# A minibinder on the helical face of a DUF86 protein

The covered surface was a mostly helical face of a DUF86 domain-containing protein from a Flavobacteriales bacterium, with nonpolar side chains in the middle and charged ones around the rim. A 72-residue minibinder lay across it with two helices.

Target sequence: MDRSAKYWSDILTAIGEIEGFVADIDTLNVYIRDVKTKRAVERGLAIIGEAVGKLTKERPDVPLESAQAIVGMRNRLIHSYDNVDDRIVWEVVRNHLPALKVVAQRQLGGS

Starting binder: SREEAEELRRLIASVLASTFAALSDFAEREKNGEYPDDDEDLKQDIRILLSFAAFAISELLKLIEEEEAFSQ

Here is the predicted structure of the unmutated complex.
């Protein structure tokens, strides 16, 4: 059975949660200092990384190179001792997740 | 539809523009000595940024192909 819809739903849910976590945070400096929010965002990104990894296995047409780094991010976040640079996380959240949200919505037939 | 495909193309352009701006900022900070020489953790983190962009763009391109094929 093709489980892609489940994985896109997991991605969409995680993005919505991250958006909620950062809804009233406008700058990197505020984000960096809010440790509780950072850990919540990192958990959401780990969920996204796992879902992307599973999409790669279900759909071999997904570029392996782009998926491998996202899966690697998930592994670093899970181990909790190899943090990803906060500037990188902030860029992904602010400027990449909106695009991924559109993709997930289209894969699920949403608008 | 053609409008949906154009909207997806604009989203790709937005991802590219923001990624380029982020890379330029990292390059400037590295030039100003904000990172150790040969910072391997920074290099891996930049790969994460680039991979998010690449994954999003790849999926957006597939959606554009589907919209254009459907609109034919």

All structures and outcomes were computed rather than measured, each effect coming from a comparison of predicted interfaces.

## Round 1: Asp45→Leu

Asp45, on the binder's second helix, formed a salt bridge with target Arg76, hydrogen-bonded to the Asp85 backbone and touched Val84 and Ile88. The computed result for leucine was far weaker binding, with no reliable placement of the binder. Leucine could make neither polar bond, which probably explained the loss.

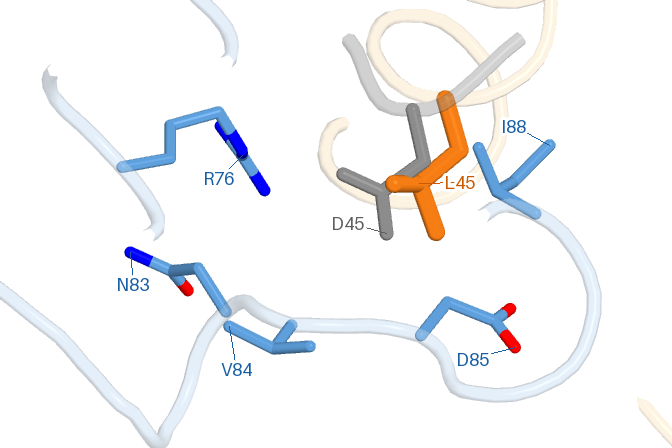
Asp45→Leu near target Arg76, Val84, Asp85 and Ile88, with the old side chain gray, the new one orange and target residues blue. Each close-up shows one of several predicted models, with close polar atoms joined by dashes; a bond that most other predictions lack is treated as absent in the text.

## Round 2: Leu8→Ala

Leu8, on the first helix, only grazed target Val102 and Arg106. The alanine variant was predicted to bind about as tightly as the best design so far and was not kept. Alanine made no lasting contact, suggesting that leucine had contributed little.

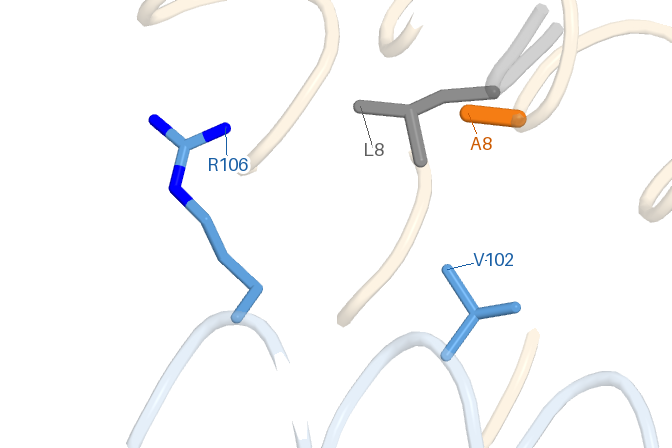
Leu8→Ala beside target Val102 and Arg106.

## Round 3: Phe52→Ala

Phe52, in the middle of the second helix, nestled among target Ile70, Met73, Val92 and His96. Against the target, the alanine variant performed far worse in prediction. No dependable complex emerged, presumably because a methyl group left this pocket empty.

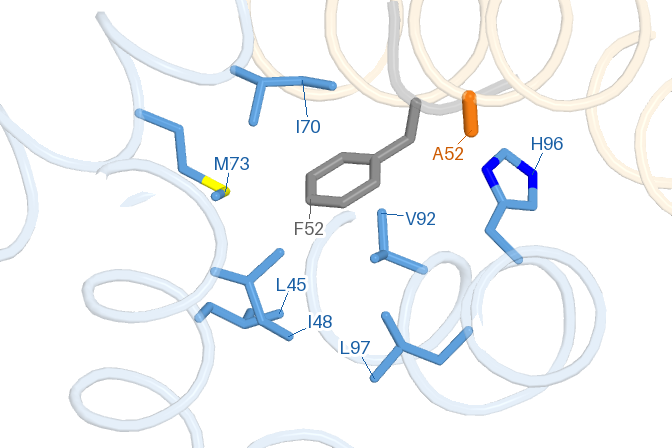
Phe52→Ala laid onto the earlier design's pose, near target Ile70, Met73, Val92 and His96.

## Round 4: Phe52→Met

Methionine was next tried in place of the same pocket-filling ring. With this replacement, predicted binding fell steeply. Met52 reached only target Met73, and binder Phe55 lost target Val62. A flexible nonpolar chain apparently could not substitute for a broad, flat ring.

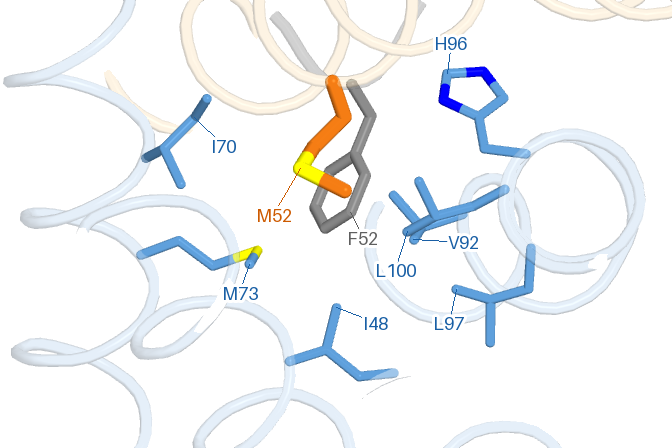
Phe52→Met among target Ile70, Met73, Val92 and His96.

## Round 5: Glu67→Gln

Glu67, late in the second helix, formed a salt bridge with target Arg106. After the replacement, the modelled complex held as before, and glutamate was retained. Glutamine merely brushed Arg106, so this peripheral charge pair seemed dispensable.

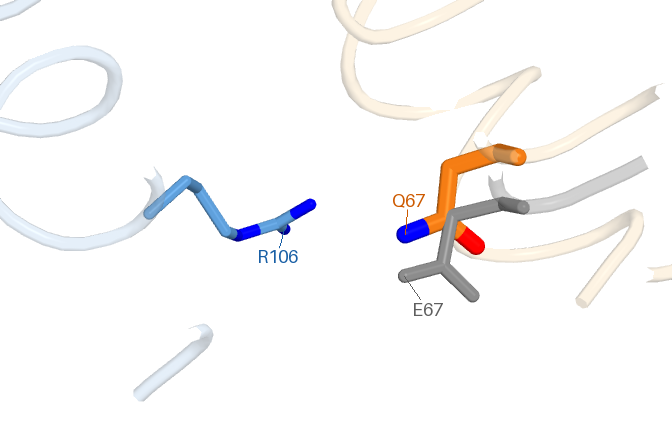
Glu67→Gln beside target Arg106.

## Round 6: Glu7→Arg

Glu7, early in the first helix, had no persistent contact with the target. Tighter binding was computed for arginine, and this variant became the best design so far. Arg7 rested on target Val102, while binder Glu4 gained a salt bridge to target Arg106. The long arginine stem may have helped by extending the packing at this edge.

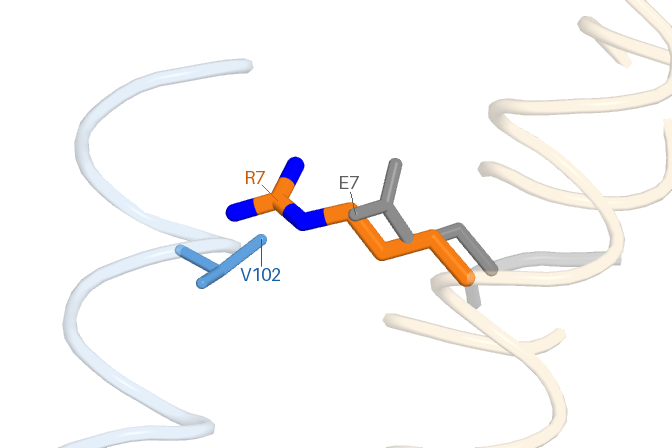
Glu7→Arg beside target Val102.

## Round 7: Asp25→Glu/Tyr35→Arg/Ser51→Tyr

Asp25, on the first helix, had no stable partner, and loop residue Tyr35 skimmed target Asp85 and Arg87. Ser51, on the second helix, touched target Ser66 and Ile70 and hydrogen-bonded to the Ser66 backbone. The variant was predicted to bind far less tightly than the best design so far, and its position was uncertain. Crowding by Tyr51 was plausible, but no replacement was tested alone.

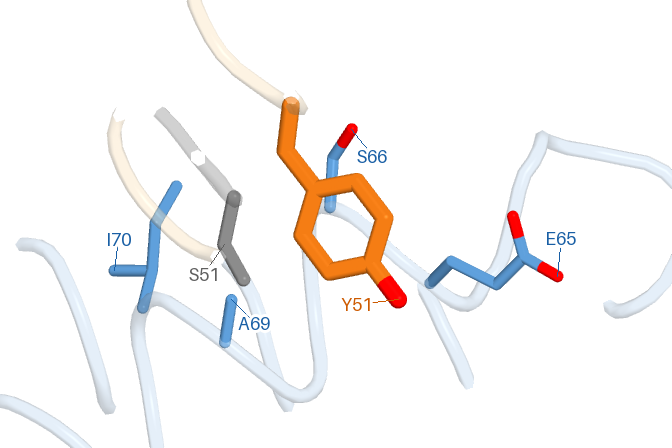
Ser51→Tyr near target Ser66, Ala69 and Ile70.

## Round 8: Ile48→Ser

Binder Ile48, a turn from Phe52, lay against target Met73 and Val84. The serine variant fared far worse in the model. Serine kept Met73 and hydrogen-bonded to the target's Ala69 backbone, but lost Val84; binder Phe52 also lost target His96. New polar bonds, including those from binder Asp41 to target Arg76 and Asn83, apparently could not repay the missing nonpolar bulk.

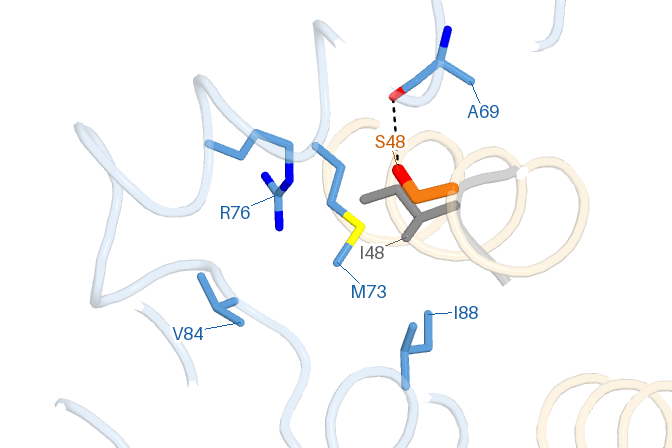
Ile48→Ser near target Ala69, Met73 and Val84.

## Round 9: Val15→Gln/Asp45→Tyr/Ser51→Tyr

Val15, on the first helix, lightly touched target Asn95, His96 and Ala99; Asp45 paired with target Arg76, and Ser51 met target Ser66 and Ile70. With all three replaced, predicted binding dropped sharply, leaving no credible arrangement. Losing Asp45 might have sufficed, given round 1, though the effects could not be separated.

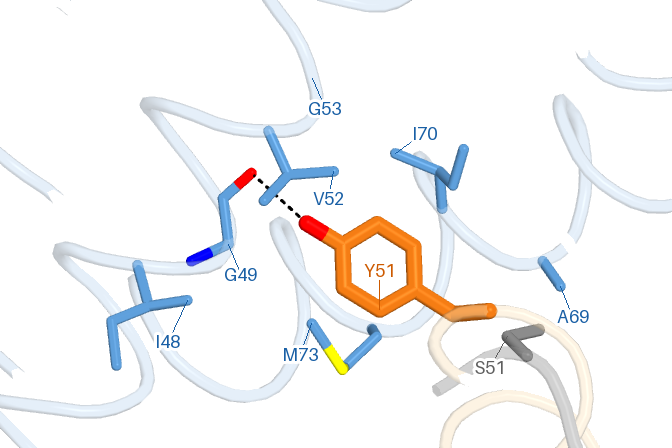
Ser51→Tyr near target Ile48, Val52, Ala69, Ile70 and Met73.

## Round 10: Phe52→Trp

Phe52 now touched target Ile48 as well as Ile70, Met73, Val92 and His96. Owing to the replacement, the modelled complex weakened. Tryptophan kept those neighbors and added target Leu45 and Leu97, while binder Ser51 lost target Ile70. The larger ring probably overfilled the pocket, though it cost less than alanine or methionine had.

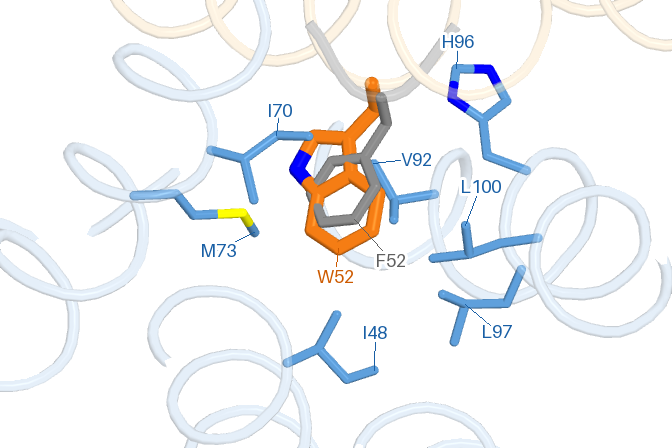
Phe52→Trp among target Ile48, Ile70, Met73, Val92, His96 and Leu97.

## Round 11: Arg29→Phe

Arg29, on the first helix, sat near the like charge of target Arg87. Weaker binding was computed for phenylalanine. The ring settled against Arg87, but binder Asp45 lost its packing with target Val84 and Asp85, and Phe52 lost target Ile48. These shifts may have outweighed any relief from repulsion.

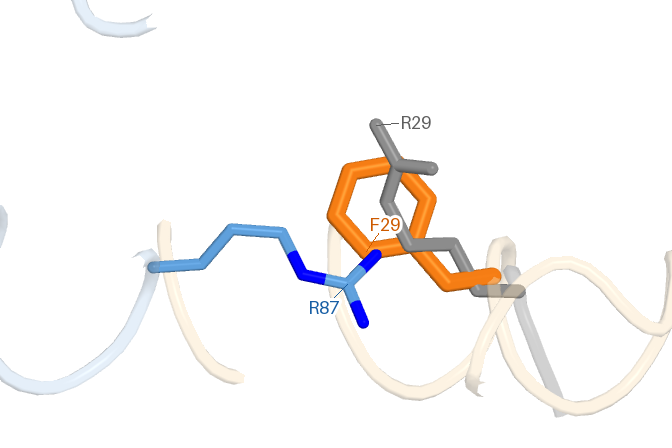
Arg29→Phe beside target Arg87.

## Round 12: Gln44→Asp/Phe52→Tyr/Glu59→Leu

Along the second helix, Gln44 grazed target Arg76, Phe52 filled its pocket, and Glu59 touched target Trp8 and Val103 and paired with Arg59. The variant was expected to bind far less tightly than the best design so far, and it could not be placed with confidence. A buried hydroxyl or the lost salt bridge could have been responsible; neither was isolated.

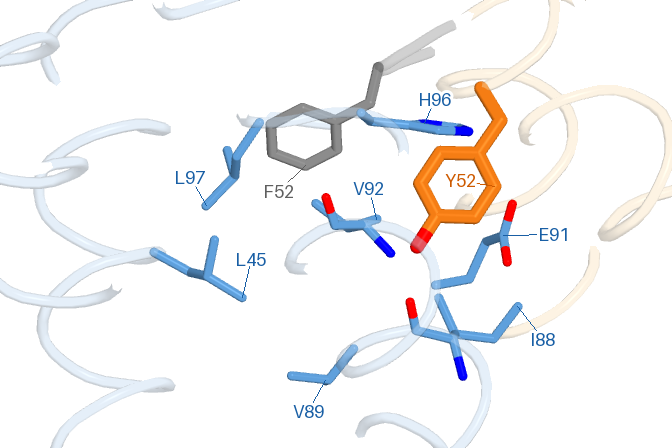
Phe52→Tyr laid onto the earlier design's pose, near target Leu45, Val92, His96 and Leu97.

## Round 13: Leu8→Tyr/Ser51→Gly/Leu63→Met

Leu8 brushed target Val102 and Arg106, Ser51 met target Ser66 and Ile70, and Leu63, on the second helix, leaned on target Val103 and Arg106. The variant performed better in prediction and became the best design so far.

Tyr8 packed against Val102 and hydrogen-bonded to Arg106, Met63 kept leucine's partners, and Gly51 made only slight contact. Binder Phe52 reached target Leu100, and binder Asp41 paired with target Arg76, although the Glu4 salt bridge disappeared. Tyrosine's reach or a closer approach at glycine might have helped, but the credit belonged to the set.

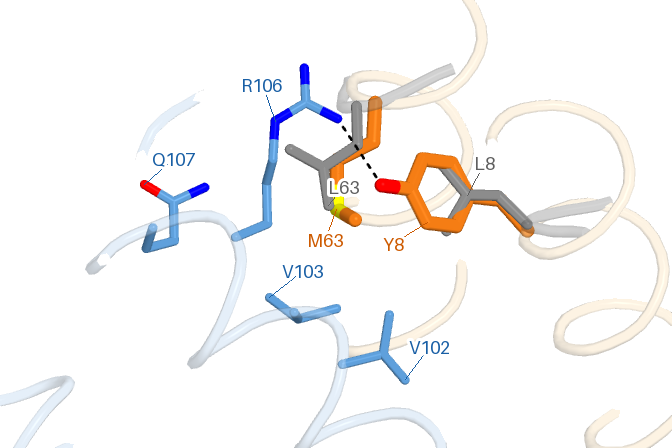
Leu8→Tyr and Leu63→Met near target Val102, Val103, Arg106 and Gln107.

## Round 14: Ala54→Asn

Ala54, on the second helix, just reached target Ser66. With asparagine there, predicted binding went down greatly, and no trustworthy complex formed. Without modelled contacts, the cause remained unclear.

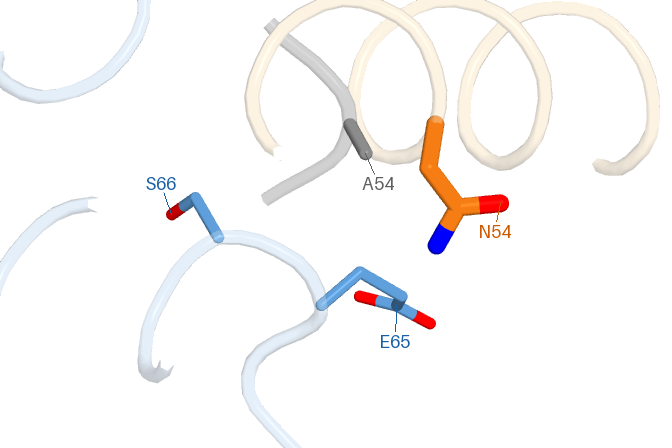
Ala54→Asn near target Glu65 and Ser66.

## Round 15: Asp37→Gln/Ala54→Asn/Glu59→Gln

Loop residue Asp37 had no regular partner, Ala54 grazed target Ser66, and Glu59 paired with target Arg59 and touched Val103. Under these replacements, the modelled complex weakened. Gln37 skimmed target Asn83 and Asp85, Asn54 hydrogen-bonded to Ser66, and Gln59 kept only Val103. Lost salt bridges, there and between binder Asp41 and target Arg76, may have contributed. Asparagine could evidently fit here, and the contacts did not explain why it had fared worse alone.

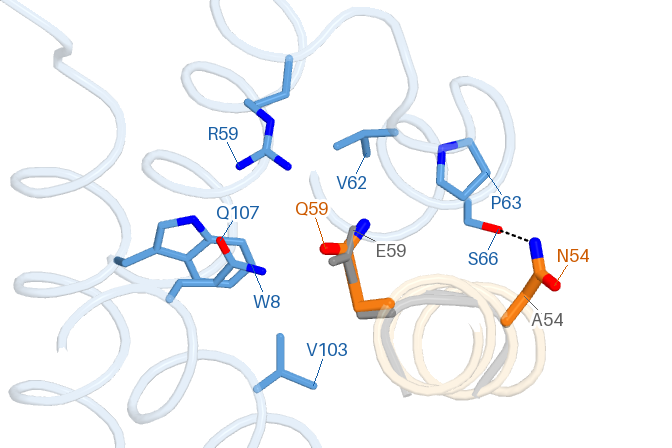
Ala54→Asn and Glu59→Gln near target Arg59, Ser66 and Val103.

## Round 16: Ala56→Ile

Ala56, on the second helix, made glancing contact with target Ala99 and Val103. Computed binding was essentially unaltered with isoleucine, which was not kept. Ile56 packed against target His96, Ala99 and Leu100, so there seemed to be room, but filling it brought no clear benefit.

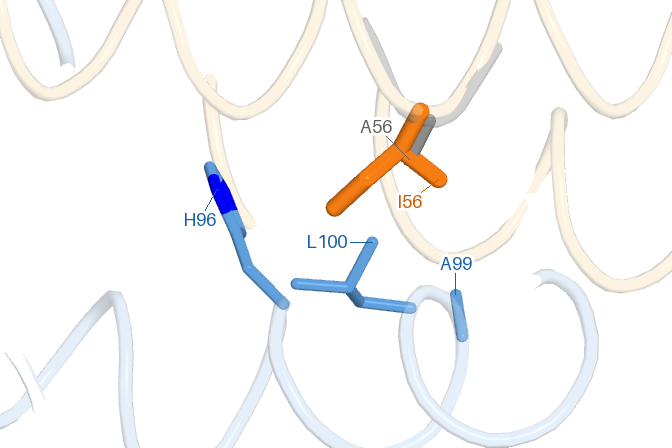
Ala56→Ile near target His96, Ala99 and Leu100.

## The resulting design

The best design overall came from round 13 and carried Glu7→Arg/Leu8→Tyr/Ser51→Gly/Leu63→Met. It was predicted to bind far better than the starting binder, with a confidently modelled interface.

Final binder: SREEAERYRRLIASVLASTFAALSDFAEREKNGEYPDDDEDLKQDIRILLGFAAFAISELLKMIEEEEAFSQ

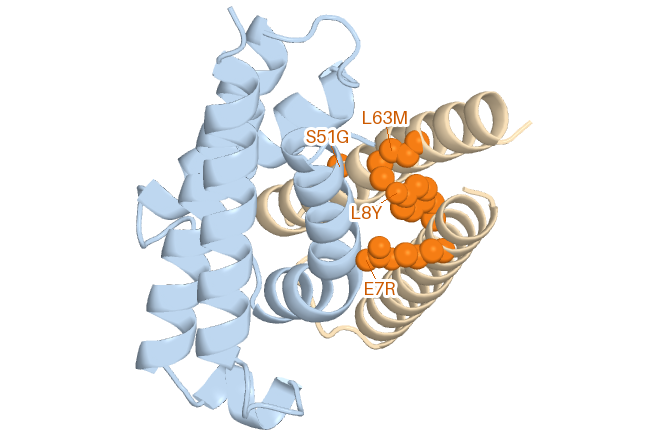
The final complex, with the target pale blue, the binder pale orange and side chains differing from the start as orange spheres.

## What the target wanted from a binder

The predictions favored a closely fitted nonpolar core on the binder's second helix: phenylalanine at 52, in the pocket lined by target Ile70, Met73, Val92 and His96, and a bulky aliphatic side chain at 48, against target Met73 and Val84. Beside them, they favored aspartate at 45, bonded to target Arg76 and the Asp85 backbone. Binder Phe55 also packed extensively, but was never varied.

At the edge formed by target Val102 and Arg106, the predictions favored arginine at binder position 7. Tyr8, Gly51 and Met63 were supported only as a group. Extra bulk at 56 and loss of charge at 67 made little difference.

The predictions argued against shrinking or enlarging Phe52, putting serine at 48, making position 45 nonpolar, and introducing phenylalanine at 29 or asparagine at 54. Tyrosine at 51 and loss of Glu59 were suspect, though seen only in combinations. Throughout, additional contacts alone did not guarantee stronger predicted binding.